A nanobody against a DegV family protein

The starting design is a nanobody that sits against a lysine-bearing strand of its target, a DegV family protein from Terrisporobacter. The structures and the effects of each sequence change are inferred by computation, not measured.

Target sequence: NHVINNSRFLFTPETLEYLKKGGRIGGAAALFGNVLQIKPILTVVNGETSVFKKVRTRKKAIEEIVKTVLEEIESKGLGDIVVHHINCQEDGLKLAKALENKLGKKVEIQSIGPVIGVHVGPGSIGIAYYTK

Starting nanobody: QVQLQESGGGLVQAGGSLRLSCAASRSISSFNTMNWYRQPPGMQRELVATIFDDDDTDYADSVKGRFTISRDRARNTVYLQMNSLKPEDTGVYYCNAEEFGWESGNQYYYWGQGTQVTVSS

Modelled complex:
């Protein structure tokens, strides 16, 4: 299925504690050995969390997520896009608005489902999308 | 396959300076981060400095203000300028690069062989 094979989710958690306890840690387990102050950008591959990039701040993480998503959409064309968050709706609205301004279409906001919410924790924010 | 080659280590008096280089065997534009680690004698390897894809940097507290990590993308090289060296900076310094593979979903880690830095009192 095109949607399944071309879908991506990029997000940044507030804390790693929920990932550490959740059991769907995957490649993101490597973050637990890092002693420097970083904010990871994570993705999901085959149902497990993996590290996409590392940045220093939440603001930079969100900016890099947006940049990555928009570059891929520019290259391949937009299929659909949704902003996801856990208990940070104001940040979600700001992110959706920024995307709408760049894309020229309405961007929906959804709370992440209970399974993902349990594993990544409140304050998590990201973009789920697929391309043509 | 990525190879990382460190150079620039050596023996130096306390208060002195060294500049380490890490040359990569291919373009470093695809790397998420590049890092310098060090392994003091009898101790575990520790992260010293990181340079991020957007050229922002971060440092271990023990080296802040004395060490500077930088990058030359045209030469595929990362540097560590080490000033005001102290005996406790003695150790093997390793270059490290991190890269995400979209097809595999894996984070890949590449390590150099290390270069010895010895700071005498």

Numbering is sequential along each chain, not by an antibody scheme. In the binder's CDR2, Phe52 rests on target Ile38, Lys54, Val55 and Arg56, while several aspartates pair with target Lys53, Arg56 and Lys60. In CDR3, Glu98 pairs with target Lys54, and Phe100 and Trp102 lie against the target's own Phe52. All mutations are in the binder.

What do E99S, F100D, W102A and Y108D do together in CDR3?

Prediction: Affinity is expected to fall sharply. Binder Phe100 covers target Thr43, Val51 and Phe52, and Trp102 covers target Arg8 and Phe52, whereas Glu99 and Tyr108 make no lasting contact. The variant has no reliable placement. Stripping two rings from a largely nonpolar patch is a plausible cause, though no mutation is isolated.

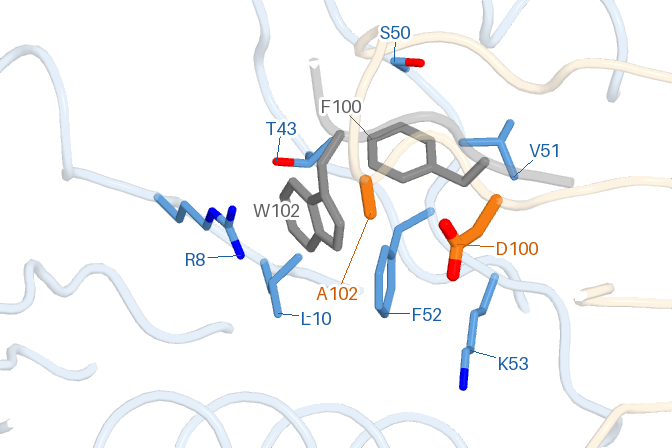
W102A and F100D overlaid on the earlier pose near target Arg8, Val51 and Phe52, with old side chains gray, new ones orange and target residues blue. Here and below, any dashes link polar atoms that lie close in one sampled model; only those that persist from model to model count as bonds in the text.

How does the starting design respond to D54N, D56S, E98D and F100D?

Prediction: A large loss of affinity is expected, with no dependable pose. The mutations remove the charges pairing with target Lys60 and Arg56, shorten the acid reaching target Lys54, and again replace the Phe100 ring with a charge. Any of these could contribute.

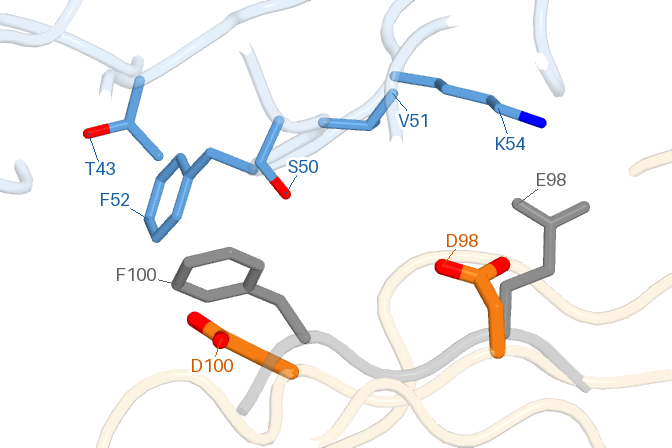
F100D and E98D overlaid on the earlier pose near target Val51, Phe52 and Lys54.

What follows from F52L alone, in CDR2?

Prediction: It is expected to enhance affinity, and becomes the running best. Leucine keeps the contacts with target Lys54, Val55 and Arg56 but loses Ile38. Meanwhile, binder Thr50 meets target Leu36 and binder Asp53 packs against target Lys53. The smaller side chain may let its neighbours settle closer in this setting.

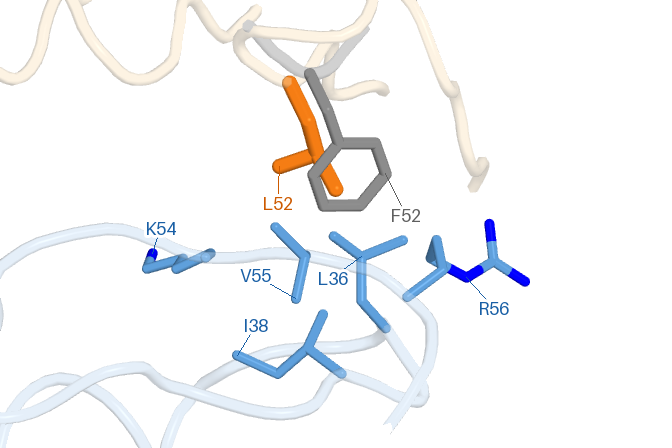
F52L beside target Ile38, Lys54, Val55 and Arg56.

What does the CDR3 charge reversal E103R do to the running best?

Prediction: Expected affinity is about the same, and the mutation is not kept. Neither glutamate nor arginine holds a steady contact here, which may explain the indifference, although binder Trp102 now touches target Glu72.

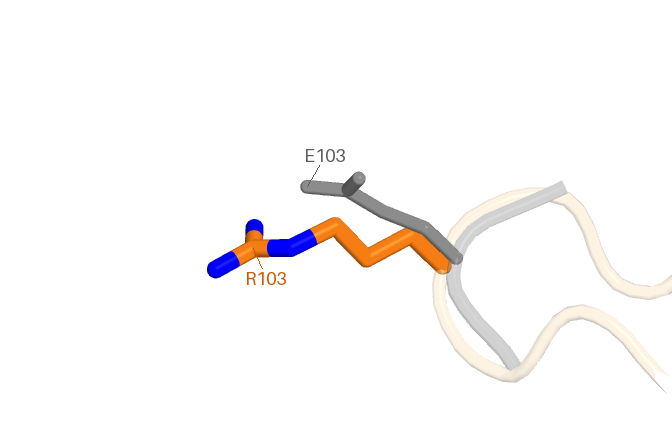
E103R, with no target residue close enough to draw.

How does the combination N32H, L52A, T57I and Y59R fare?

Prediction: It is expected to reduce affinity greatly. In CDR1, His32 packs on target Phe52 and Lys53 without asparagine's hydrogen bond to the strand backbone. Ala52 only grazes target Lys54, Ile57 loses the backbone bond to target Arg56, and Arg59 merely brushes target Leu36. Binder Trp102 also loses a backbone bond to target Arg8. The damage may be cumulative.

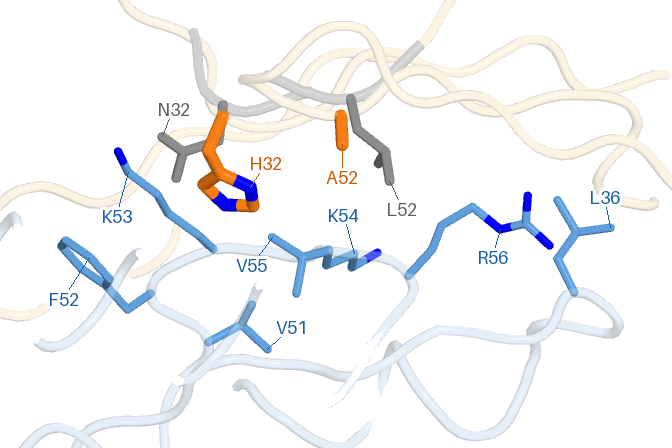
N32H and L52A beside target Phe52, Lys53, Lys54, Val55 and Arg56.

What is the effect of D58Y in CDR2?

Prediction: Little change in affinity is expected, so the running best stands. Aspartate packs on target Leu36 and Arg56. Tyrosine adds Gln37 and Ile38, with a hydrogen bond to the Gln37 backbone, but binder Leu52 loses target Arg56. The gain and loss may cancel.

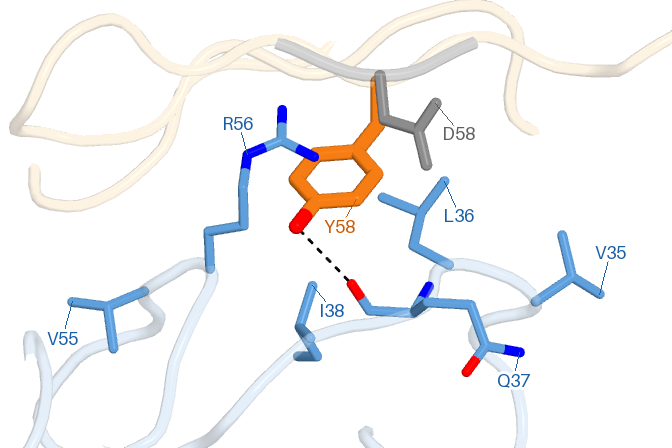
D58Y beside target Leu36, Gln37, Ile38 and Arg56.

What happens with D58R and W102I together?

Prediction: Expected affinity drops steeply. Arg58 hydrogen-bonds to target Gln37 but puts a positive charge beside target Arg56. Ile102 hardly reaches target Arg8, giving up tryptophan's backbone bond there and its packing on target Phe52 and Thr68. Repulsion, lost packing or both could be responsible.

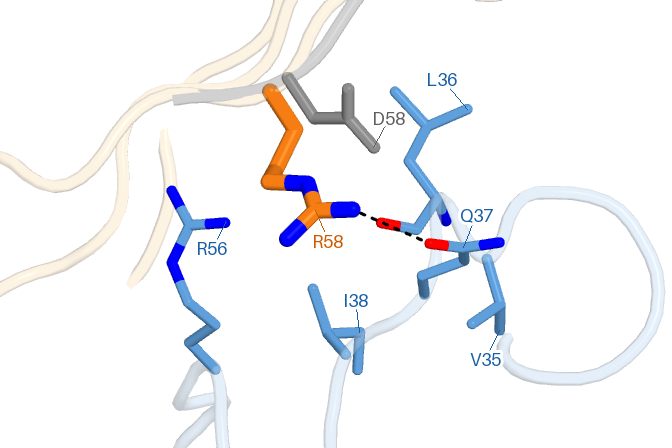
D58R beside target Leu36, Gln37 and Arg56.

What comes of combining D58Y, W102R, E103R and Q107E?

Prediction: The set is expected to enhance affinity and becomes the running best. The pose shifts, with Tyr58 lying on target Ile38 and Arg56. Arg102 retains the backbone bond to target Arg8 and packing on target Phe52. Arg103 now forms a salt bridge with target Glu72, despite nearby positive Arg8 and Lys76. Glu107 keeps glutamine's bond to the target Val51 backbone but loses the one to Phe52, and binder Asn32 moves its bond to the target Lys54 backbone. Since D58Y and E103R are each neutral alone, the benefit may depend on the other mutations or the combination.

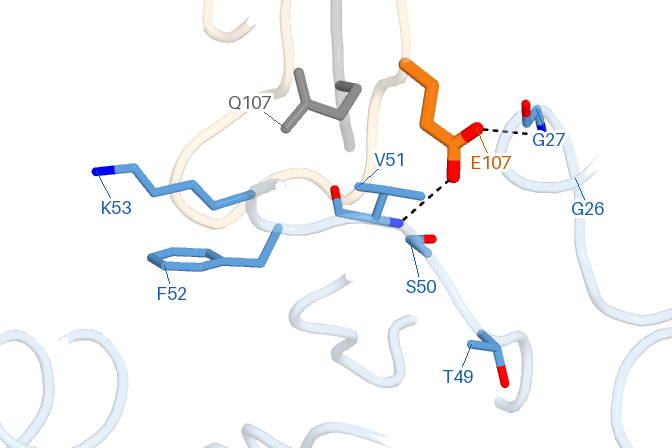
Q107E beside target Ser50, Val51 and Phe52.

How does this design take L52E with the CDR3 mutation Y109H?

Prediction: A major reduction in affinity is expected, and no convincing pose emerges. Binder Leu52 lies on target Lys54, Val55 and Arg56, while Tyr109 only skims target Gly27 and Val51. Despite the positive neighbours, position 52 probably needs nonpolar packing more than an acid, though Y109H may contribute.

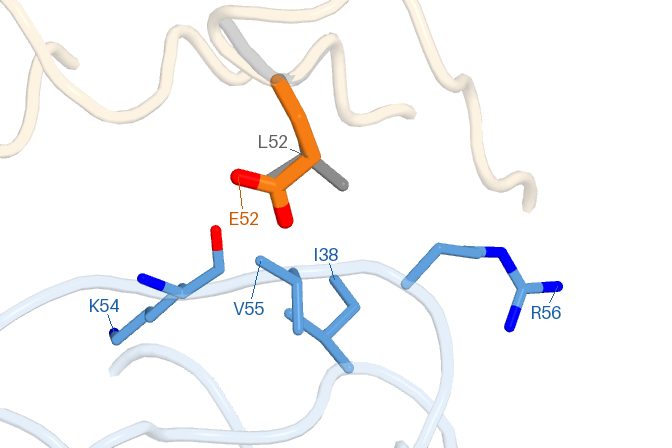
L52E overlaid on the earlier pose near target Ile38, Lys54, Val55 and Arg56.

What do N32L and R103T do as a pair?

Prediction: They are expected to weaken binding severely, leaving the placement uncertain. Leucine cannot make Asn32's side-chain hydrogen bond to the target Lys54 backbone, and threonine cannot replace Arg103's salt bridge with target Glu72. Their separate costs are unknown.

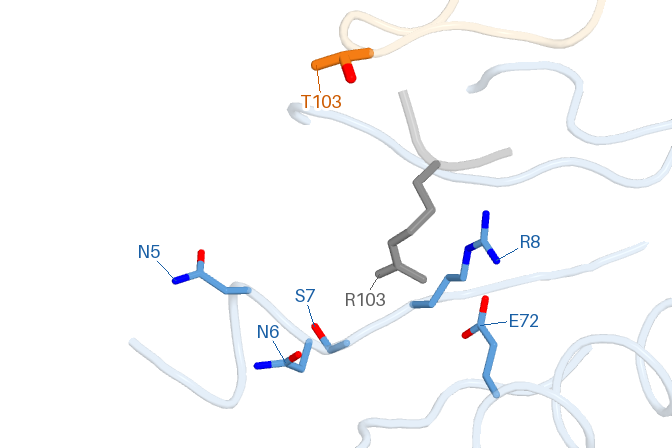
R103T overlaid on the earlier pose near target Arg8 and Glu72.

What about T33W alone, in CDR1?

Prediction: This one mutation is expected to reduce affinity drastically. Threonine sits against target Lys54, and with tryptophan no credible pose is found. There is probably too little room for so large a ring.

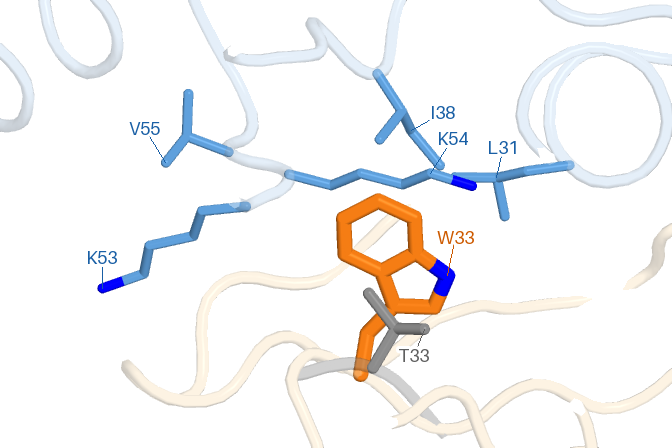
T33W overlaid on the earlier pose near target Ile38, Lys53 and Lys54.

Where do T57D and R103E leave the design?

Prediction: Lower affinity is expected. Asp57 loses threonine's backbone bond to target Arg56. Glu103 trades the salt bridge with target Glu72 for one with Lys76 and adds a backbone bond to target Arg8. Either charge thus finds a partner at 103, so position 57 may be the costlier change, but the pair is not separated.

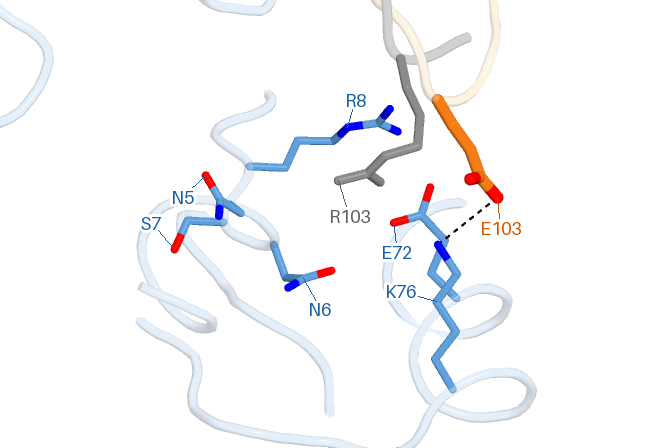
R103E beside target Arg8, Glu72 and Lys76.

What results from L52F together with E107A?

Prediction: The pair is expected to enhance affinity and is carried forward. The restored phenylalanine adds target Ile38 to leucine's contacts with Lys54, Val55 and Arg56. Alanine gives up glutamate's packing and hydrogen bond at target Val51. Because leucine is favored earlier, either the shifted pose suits the ring or removing Glu107 supplies the gain.

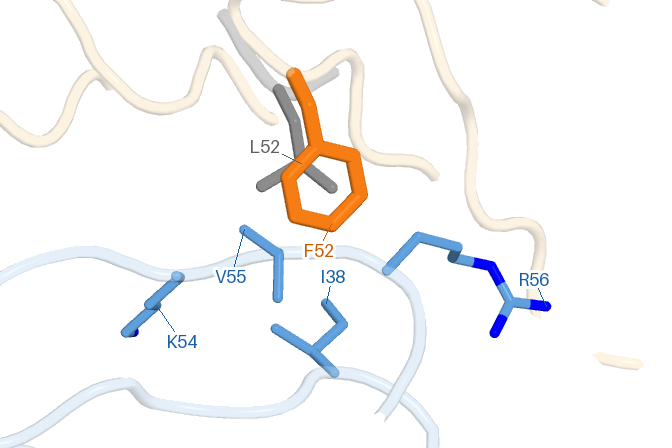
L52F beside target Ile38, Lys54, Val55 and Arg56.

How does the running best respond to T33E and F100M?

Prediction: Much weaker binding is expected, with no trustworthy pose. Binder Thr33 now only grazes target Lys54, while Phe100 packs on target Val51, Phe52 and Lys54. Glutamate may crowd position 33, and flexible methionine may replace a flat ring poorly, but neither is tested alone.

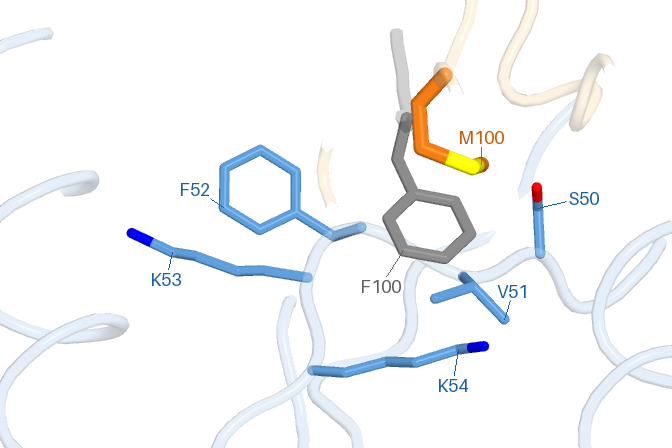
F100M overlaid on the earlier pose near target Val51, Phe52 and Lys54.

What does D56Y do in CDR2?

Prediction: It is expected to reduce affinity. Tyrosine still packs on target Arg56 and hydrogen-bonds to it, but aspartate's salt bridge with target Lys60 disappears. Binder Thr57 also loses its backbone bond to target Arg56, and binder Phe52 leaves target Val55. The small acid appears to help seat the loop.

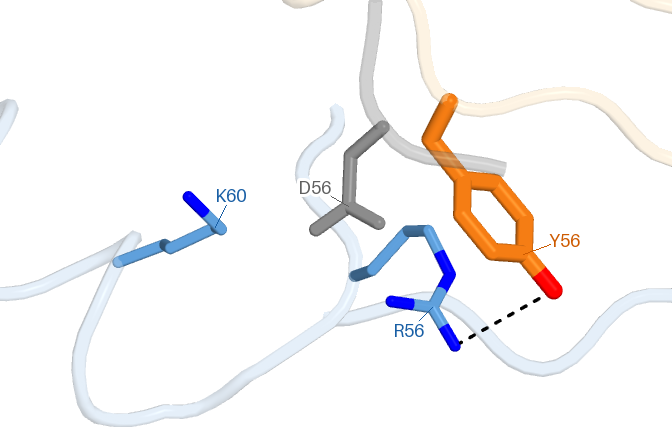
D56Y beside target Arg56 and Lys60.

The best design overall carries D58Y, W102R, E103R and Q107A, with position 52 back to phenylalanine. Its modelled interface is confident, and its predicted affinity is far above that of the start.

Final nanobody: QVQLQESGGGLVQAGGSLRLSCAASRSISSFNTMNWYRQPPGMQRELVATIFDDDDTYYADSVKGRFTISRDRARNTVYLQMNSLKPEDTGVYYCNAEEFGRRSGNAYYYWGQGTQVTVSS

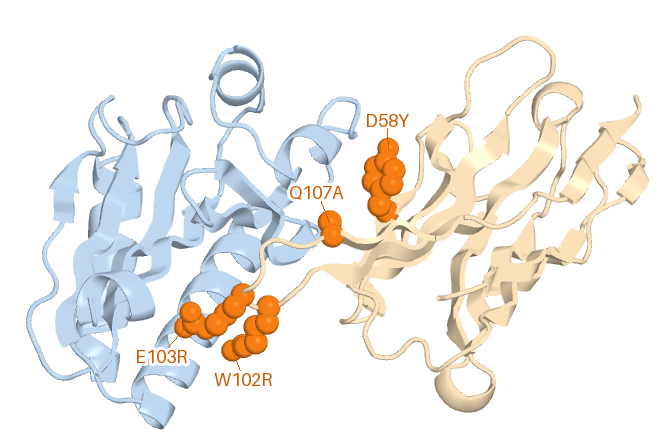
The whole final complex, with the target pale blue, the binder pale orange and side chains that differ from the start as orange spheres.

The predictions favor a binder that covers the target's strand from Val51 to Val55 and the adjacent loop residues Ile38 and Arg56. That means phenylalanine or leucine at binder position 52, phenylalanine at 100, and asparagine at 32 to bond with the strand backbone. Acids at 53, 54, 56 and 98 meet target Lys53, Lys60 and Lys54, and Thr57 holds target Arg56 through its backbone. Tyr58 and arginines at 102 and 103, the latter two facing target Glu71 and Glu72, are supported as a group, while 107 can do without a contact.

The clearest things to avoid are a bulky ring at 33 and trading Asp56 for tyrosine. Evidence from combined mutations also argues against alanine or glutamate at 52, arginine at 58, and replacing Asn32, Thr57 or Phe100.